# A helical minibinder against the acidic loops of a Flavobacteriaceae β-barrel

The target, an outer membrane β-barrel protein from Flavobacteriaceae: MKKLFLAAFAVFAFASVNAQEFKAGVNAGLPIGDAGDFSTFAIAVELGYLFEVSEDFQAGPTVGFNHSFGDSDIIDEDFSWLPIAAAGRFAVSEEFTLGADLGYAIGVAPDGIDSGFYYAPRVQYGVSDALDIVLAYRGISLDGISWSQITLGVEFGL

The starting binder: DEEEEKRYRRALKTLVRLLKKALKKLKKAKKKGKSKKLIEKLKKAIAILLKMASEVVKASGSKEIAEEFEEELEEIMEEFAEQ

Here is the predicted structure of the unmutated complex.
């Protein structure tokens, strides 16, 4: 368990060098829907580059890594995807931002696991100019099933 | 083509392996008299795995892959019916 967190952190730290315009996020949460029938806990890490489209709206590409820890009473397997998405962020006040990420989650583990449409509506609360608290629903639509989680985390500028 | 069929076969192989794991846990849970809630959760997970496998077979559009999966499923059902 801790080795996966350290690996994700190392990738994140490496990608953050000289990235003042990049956003990074670390999130943890609970499975929802069909994912809850296979897993007990989930994490999501992400990296995005957001352009200021207007004073209240930012948009740009994101890439992340979503990992679900399998329920050992049901199955001794973990499940991972690599979501690639377009992000939109709309500031509704000085503190609150609404957002959504839409894209595609590439199946990573187990080998051969299906890929699917990725969607992640979110709400962000700005604690400072450099740090937001993020509450997100992160869903992967696989033909006829849903692999979803609710996460709480932080997003910060690099 | 041939690379696409390899991806479908790999996906099915993984799903069959997961299905066997879940069936073993179901057999063990029934034998040990585990809770009804756990048994129902296991049955639901198995149904979801079968649905996922069916979708992979459908997406492949391959009669050969479908026949291979049906044969594998029959072997699995025979193995777990012998309890």
């Amino acid at each position: 368990m801790k080795k996966l967190f350290l690996a994700a952190f190392a990738v994140f730290a490496f990608a953050s060098v000289n990235a003042q315009e990049f956003k990074a996020g670390v999130n943890a949460g609970l499975p929802i829907g069909d994912a809850g029938d296979f897993s007990t806990f989930a994490i999501a890490v992400e990296l995005g580059y957001l352009f200021e489209v207007s004073e209240d709206f930012q948009a740009g590409p994101t890439v992340g890594f979503n990992h679900s820890f399998g329920d050992s009473d049901i199955i001794d397997e973990d499940f991972s995807w690599l979501p690639i998405a377009a992000a939109g962020r709309f500031a509704v006040s000085e503190e609150f931002t609404l957002g959504a990420d839409l894209g595609y989650a590439i199946g990573v583990a187990p080998d051969g696991i299906d890929s699917g449409f990725y969607y992640a509506p979110r709400v962000q609360y700005g604690v400072s100019d450099a740090l937001d608290i993020v509450l997100a629903y992160r869903g992967i639509s696989l033909d006829g099933i849903s692999w979803s989680q609710i996460t709480l985390g932080v997003e910060f500028g690099l | 083509d041939e690379e696409e069929e390899k991806r479908y076969r790999r996906a099915l192989k993984t799903l069959v392996r997961l299905l066997k794991k879940a069936l073993k846990k179901l057999k063990k849970a029934k034998k040990k008299g585990k809770s009804k809630k756990l048994i129902e959760k296991l049955k639901k997970a198995i149904a979801i795995l079968l649905k996922m496998a069916s979708e992979v077979v459908k997406a492949s559009g391959s009669k050969e892959i479908a026949e291979e999966f049906e044969e594998e499923l029959e072997e699995i059902m025979e193995e777990f019916a012998e309890q």

The site spans three parts of the target: a helical stretch around Asp34, Asp37 and Phe38; a loop from Asp71 to Glu77, whose acids flank Ile74 and Ile75; and the neighbouring segments Pro110–Asp114 and Asp143–Ile145. The binder meets them with its first two helices.

All structures and outcomes here are computed, and none has been checked by experiment. Each round makes replacements in the binder and is compared with the parent, the best design so far.

## The Asp71–Glu77 loop and its surroundings

Round 1 makes Lys21Glu/Lys25Leu in helix 1. The original lysines lie against target Ile75 and form salt bridges to target Glu77 and Asp76, respectively. The variant ranks far lower, and no reliable pose emerges. Removing positive charges and adding a negative one beside an acidic loop is probably unfavorable, though the two effects cannot be separated.

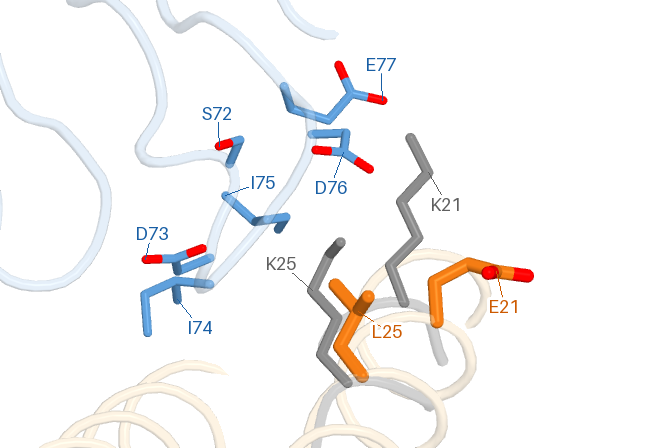
Lys21Glu/Lys25Leu laid onto the parent's pose near target Ser72–Glu77, with old side chains gray, new ones orange and target residues blue. Dashes in these pictures mark polar contacts in a single prediction; the text counts only contacts that most of the models share.

Round 2 pairs Ala22Val/Lys51Arg. Ala22 only grazes target Ile74, while Lys51, in helix 2, hydrogen-bonds to the backbone of target Gly144. The modelled interaction gets much stronger, and this becomes the parent. Val22 rests on target Ile75, and Arg51 keeps the hydrogen bond while adding a salt bridge to target Asp34. Either the extra nonpolar surface or the broad guanidinium group, which can serve two partners, could be responsible.

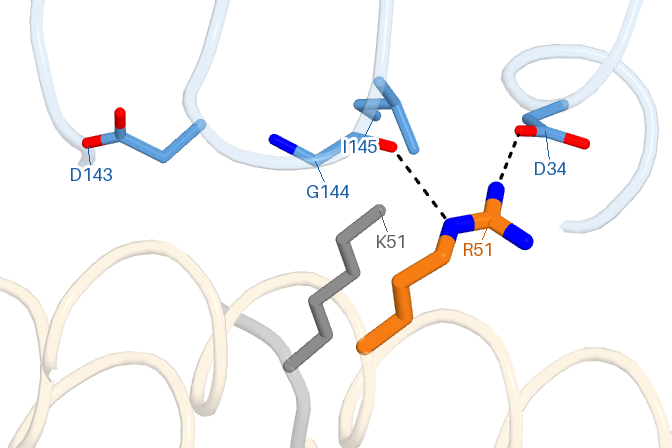
Lys51Arg with target Asp34 and Asp143–Ile145.

Round 3 combines Arg17His/Leu18Phe/Ile48Phe. Arg17 hydrogen-bonds to the backbone of target Asp111, Leu18 touches target Ile75, Glu77 and Pro110, and Ile48 sits against target Asp34, Asp37 and Phe38. The design ranks far lower and has no dependable pose. Rigid rings may fit poorly where aliphatic chains lay, but no single replacement can be blamed from this round.

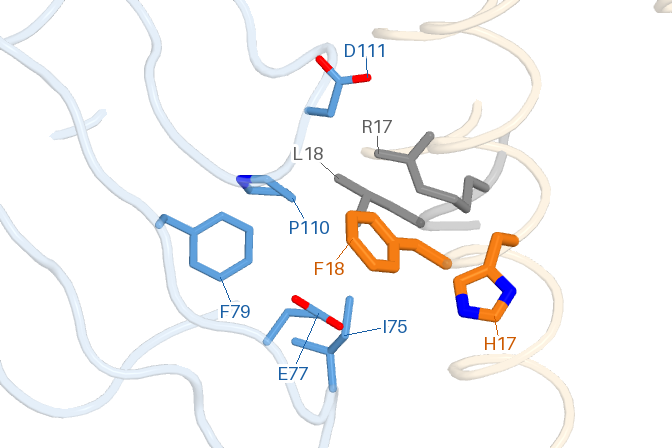
Leu18Phe and Arg17His near target Ile75, Glu77, Pro110 and Asp111.

## Helix 2, from Asp37 to Ile145

Round 4 takes Ile48Phe alone, at the same contact with target Asp34, Asp37 and Phe38. The modelled interaction gets much weaker, again without a trustworthy pose. This replacement is therefore enough to disrupt the prediction, probably because the space suits a compact branched side chain better than a phenyl ring.

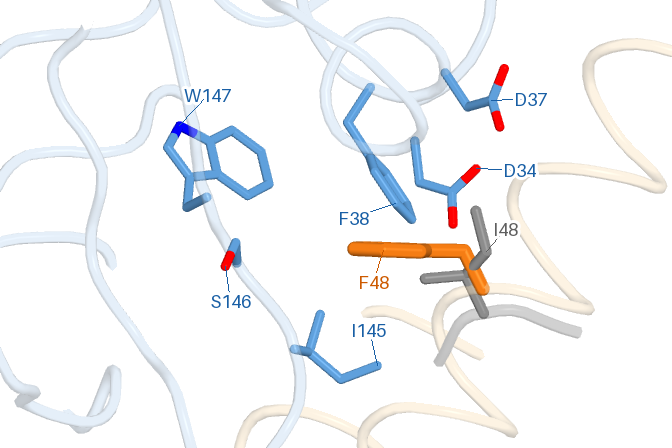
Ile48Phe among target Asp34, Asp37, Phe38 and Ile145–Trp147.

In round 5, Leu49Ile alters a neighbour that also leans on target Phe38. The rank is essentially unchanged, so the parent stays. Ile49 keeps the contact, suggesting that either branching pattern can cover this side of the ring.

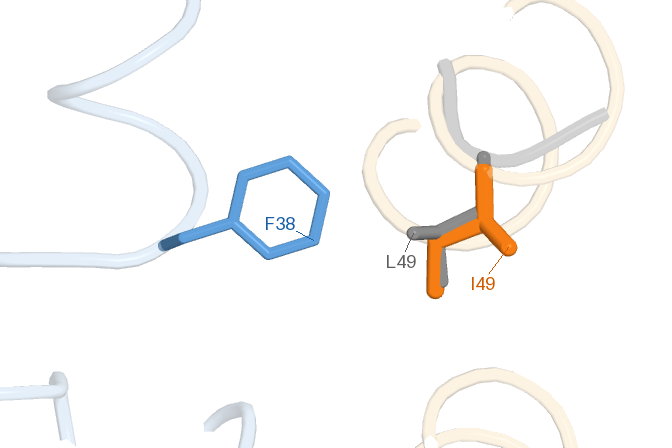
Leu49Ile beside target Phe38.

Round 6 tries Met52Leu, where the methionine lies on target Ile145. This variant ranks far lower. Leu52 touches target Gly144 and Ile145, but elsewhere the binder loses contacts, including that of Ile48 with target Asp34. Leucine's branched, bulky end may nudge the helix out of place, although the local contacts do not explain so large a drop.

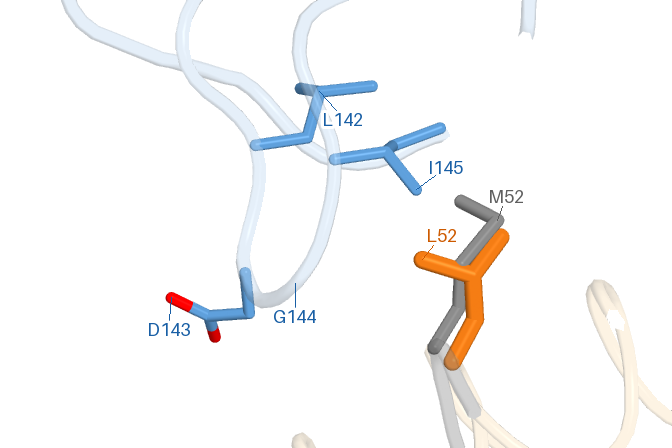
Met52Leu against target Leu142–Ile145.

Round 7 makes Lys44Arg, at a salt bridge to target Asp37. The modelled interaction gets stronger, and the replacement is carried forward. Arg44 retains the bridge, while binder Lys41 gains contact with target Asp37 and Ile74. Arginine's planar head may pair with the carboxylate in a geometry that seats this part of the helix better.

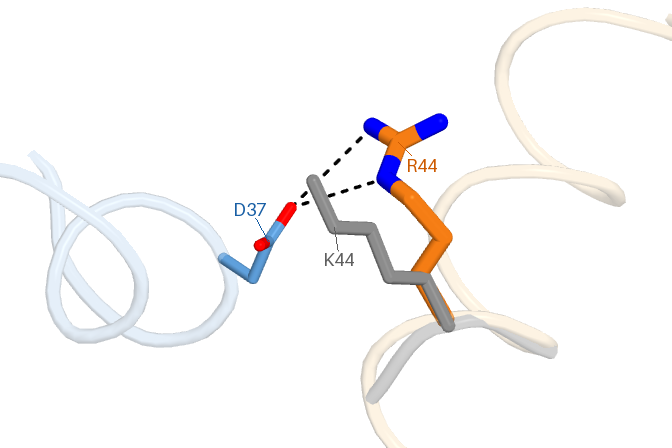
Lys44Arg facing target Asp37.

## Contacts across both helices

Round 8 brings Arg7Lys/Arg44His/Leu49Phe. Arg7 and Arg44 form salt bridges to target Asp114 and Asp37, and Leu49 touches target Phe38. The result ranks far lower, with no credible pose. Histidine is short and mostly neutral, a poor substitute in a salt bridge, and phenylalanine may crowd the target's ring. Neither explanation is tested separately.

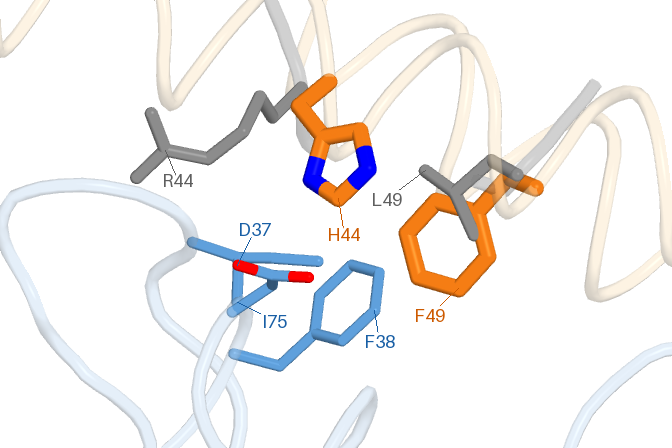
Leu49Phe and Arg44His near target Asp37, Phe38 and Ile75.

Round 9 joins Leu18Phe/Glu55Trp. Leu18 lies among target Ile75, Glu77 and Pro110, and Glu55 rests on target Asp143 and Gly144. The modelled interaction is much weaker, and the pose is uncertain. Either aromatic group could be too large for its place. Phe18 appears in round 3 as well, but is never tried alone.

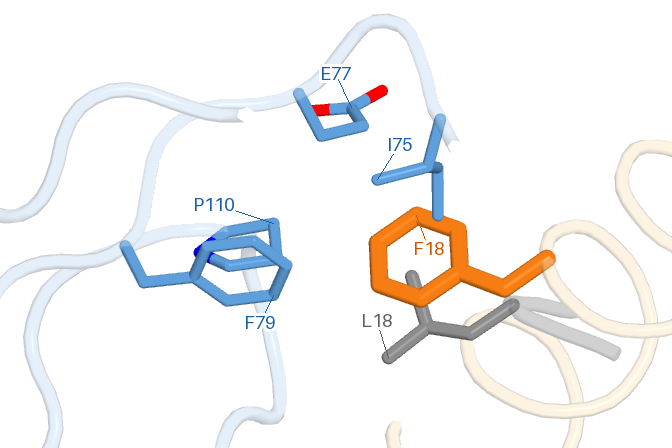
Leu18Phe with target Ile75, Glu77, Phe79 and Pro110.

Round 10 makes Thr14Val/Leu42Ala/Val56Lys. Thr14 hydrogen-bonds to the backbone of target Gly112, Leu42 touches target Ile74, and Val56 touches target Asp143. The rank holds about level, and the parent is retained. Lys56 forms salt bridges to target Asp114 and Asp143, but Val14 has no hydroxyl for hydrogen bonding and Ala42 hardly reaches the target. Gains and losses may cancel.

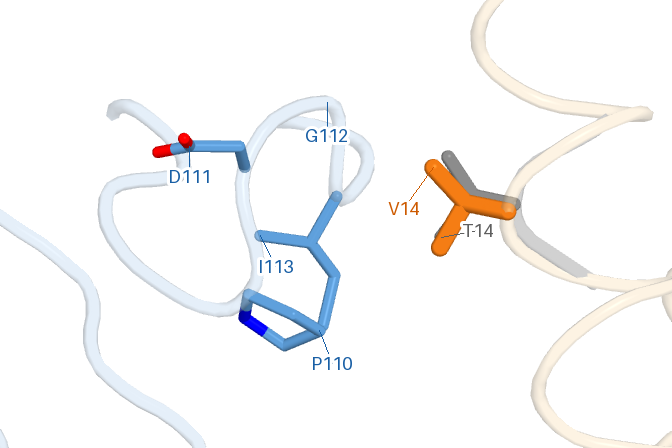
Thr14Val beside target Pro110–Ile113.

Round 11 tests Arg17Ala/Ile48Phe, changing the hydrogen-bond donor to target Asp111 and the residue against target Asp34, Asp37 and Phe38. It ranks far lower. Ala17 makes no lasting contact, and Phe48 trades target Asp37 for Ile145, while binder Arg51 loses its hydrogen bond and Glu55 its contacts. The ring may displace helix 2, consistent with round 4, which leaves the cost of Ala17 unknown.

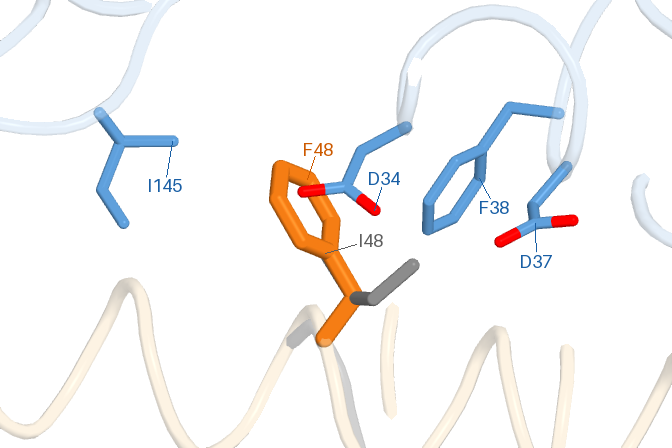
Ile48Phe with target Asp34, Asp37, Phe38 and Ile145.

## The Pro110–Asp114 and Asp143–Ile145 segments

Round 12 introduces Leu42Ile/Met52Asn/Glu82Ala. Leu42 touches target Ile74, Met52 covers target Gly144 and Ile145, and Glu82, in helix 3, is away from the interface. The modelled interaction barely changes, and nothing is kept. Ile42 preserves its contact, while Asn52 stays on Ile145 and hydrogen-bonds to the backbone of target Asp143. Position 52 thus seems to accept a polar residue, perhaps because that bond offsets the lost nonpolar surface, an option leucine lacks.

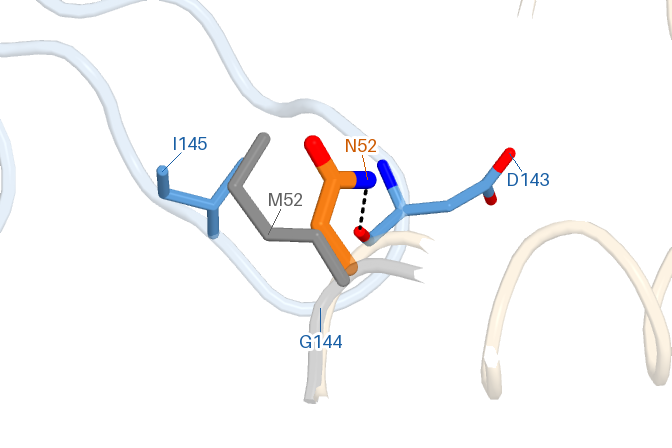
Met52Asn alongside target Asp143–Ile145.

Round 13 makes Ala11Asn/Val56Lys/Leu73Phe. Ala11 touches target Asp114, Val56 touches target Asp143, and binder Leu73 has no steady target contact. The variant ranks higher and becomes the parent. Asn11 hydrogen-bonds to the backbone of target Gly112, Lys56 bridges both aspartates, and Phe73 stays off the interface. Binder Arg10 and Arg17 gain salt bridges as Arg7 loses one. The new polar contacts plausibly help, but Lys56 makes the same bridges in round 10 without a net gain, so credit belongs to the set.

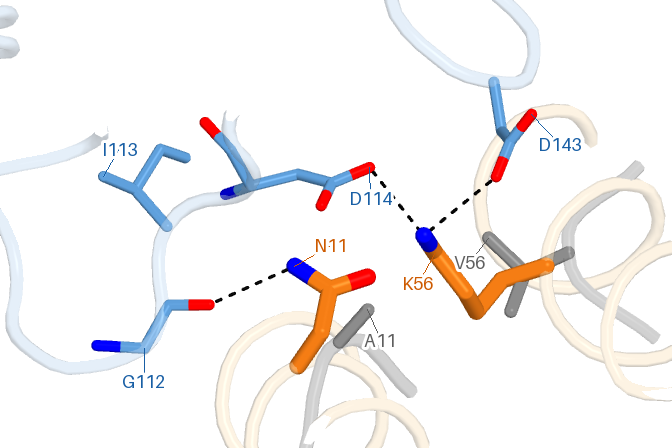
Ala11Asn and Val56Lys with target Gly112–Asp114 and Asp143.

Round 14 tries Val22Leu/Leu38Val/Ala59Lys. Val22 rests on target Ile75, binder Leu38 skims target Asp73 and Ile74, and Ala59 just reaches target Asp143. The rank stays about where it was, as does the parent. Leu22 keeps its contact, Val38 touches target Asp73, and Lys59 forms a salt bridge to Asp143. That bridge may add little because binder Lys56 already engages the same acid.

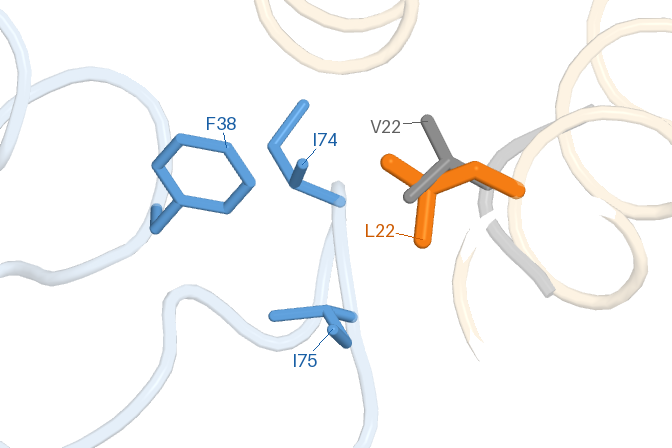
Val22Leu near target Phe38, Ile74 and Ile75.

Round 15 combines Asn11Leu/Met52Leu, replacing the hydrogen-bond partner of target Gly112 and the residue over target Gly144 and Ile145. The modelled interaction gets much weaker. Leu11 cannot supply the hydrogen bond, and although Leu52 keeps the local contacts, binder Ile48 and Arg51 both let go of target Asp34. The echo of round 6 suggests that Leu52 could account for much of the decline.

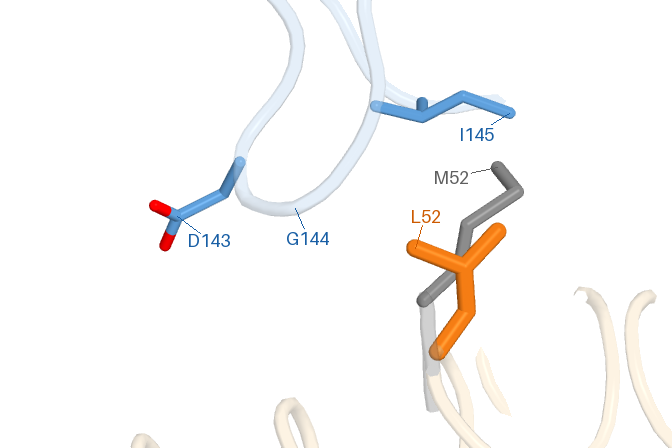
Met52Leu beside target Asp143–Ile145.

In round 16, Ala59Arg lengthens a residue that scarcely meets target Asp143. The variant ranks level with the parent and is not adopted. Arg59 lies against the aspartate and forms a salt bridge. As with lysine here, an exposed ion pair to an already partnered acid appears to bring little.

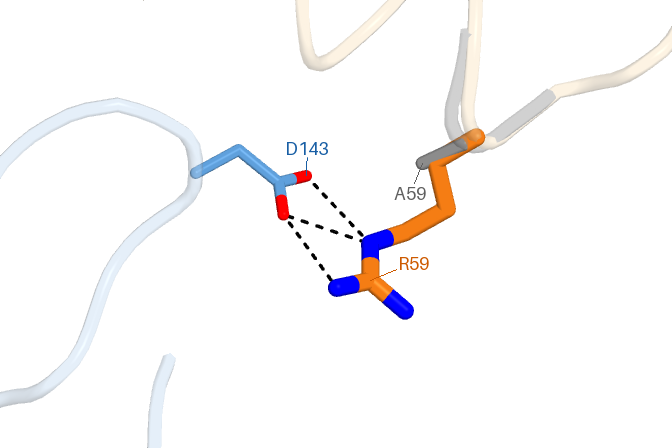
Ala59Arg with target Asp143.

## Around Phe38, Ile74 and Ile75

Round 17 makes Ala45Glu, where the alanine's methyl group meets target Phe38. The design ranks far lower. Glu45 touches target Phe38 and Ile74 but finds no salt bridge. The likely penalty comes from pressing a larger, charged group into a nonpolar patch surrounded by acids.

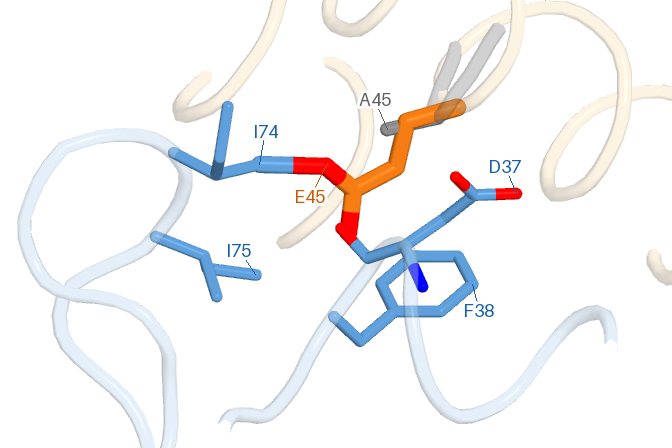
Ala45Glu among target Asp37, Phe38, Ile74 and Ile75.

Round 18 tests Lys21Leu. The lysine hydrogen-bonds to the backbone of target Asp76 and forms a salt bridge to target Glu77. The modelled interaction is about as strong as before, so the parent stands. Leu21 gives up both polar contacts and settles on target Ile75, which may compensate. Losing this positive charge alone therefore seems unlikely to explain round 1.

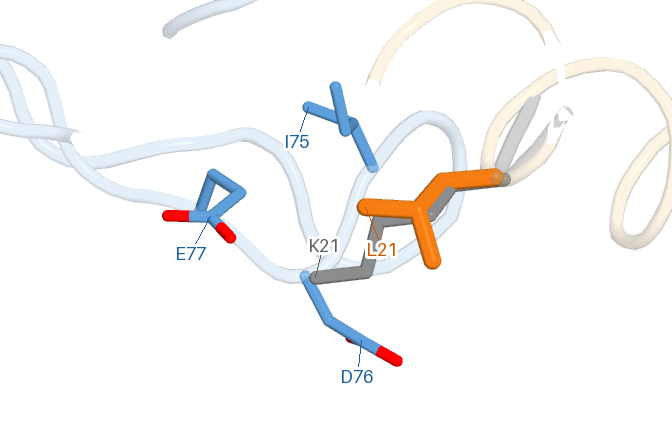
Lys21Leu next to target Ile75–Glu77.

## What the target favors

The best design comes from round 13 and carries Ala11Asn/Ala22Val/Lys44Arg/Lys51Arg/Val56Lys/Leu73Phe. It ranks far higher than the start, with a confidently predicted interface.

Its sequence: DEEEEKRYRRNLKTLVRLLKKVLKKLKKAKKKGKSKKLIEKLKRAIAILLRMASEKVKASGSKEIAEEFEEEFEEIMEEFAEQ

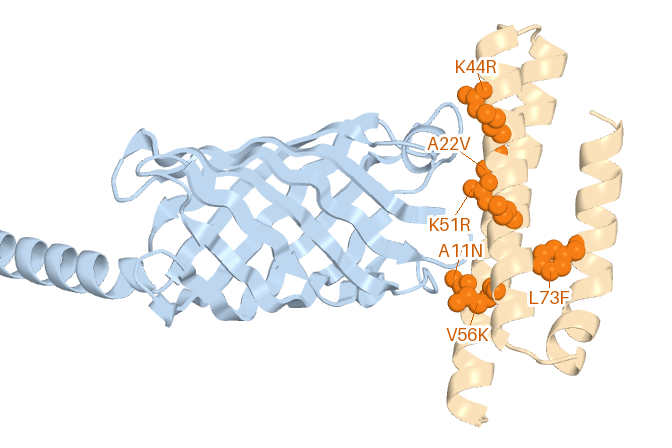
The final complex, with the target pale blue, the binder pale orange and side chains that differ from the start as orange spheres.

The predictions favor a compact nonpolar centre. Binder Ala45, Ile48 and Leu49 cover target Phe38, while Leu18, Val22 and Leu42 meet target Ile74 and Ile75. Similar aliphatic residues appear acceptable at 22, 42 and 49. Over target Ile145, position 52 takes methionine or, in the one combination tried, asparagine.

Around this centre, they favor basic residues facing the target's acids: Arg44 for Asp37, Arg51 for Asp34, and Lys56 for Asp114 and Asp143. Of these, only Arg44 shows its benefit in isolation. Binder Arg10, Arg17, Lys25 and Lys41 supply further salt bridges, and Asn11 and Thr14 hydrogen-bond to the target backbone at Gly112 and Asp111. Position 21 accepts lysine or leucine, and added charge at 59 brings no clear gain.

The clearest replacements to avoid are Ile48Phe, Met52Leu and Ala45Glu, each of which greatly weakens the modelled interaction by itself. Aromatic residues at 18, 49 and 55, histidine at 17 or 44, and Lys21Glu/Lys25Leu also warrant caution, though they are seen only in combinations.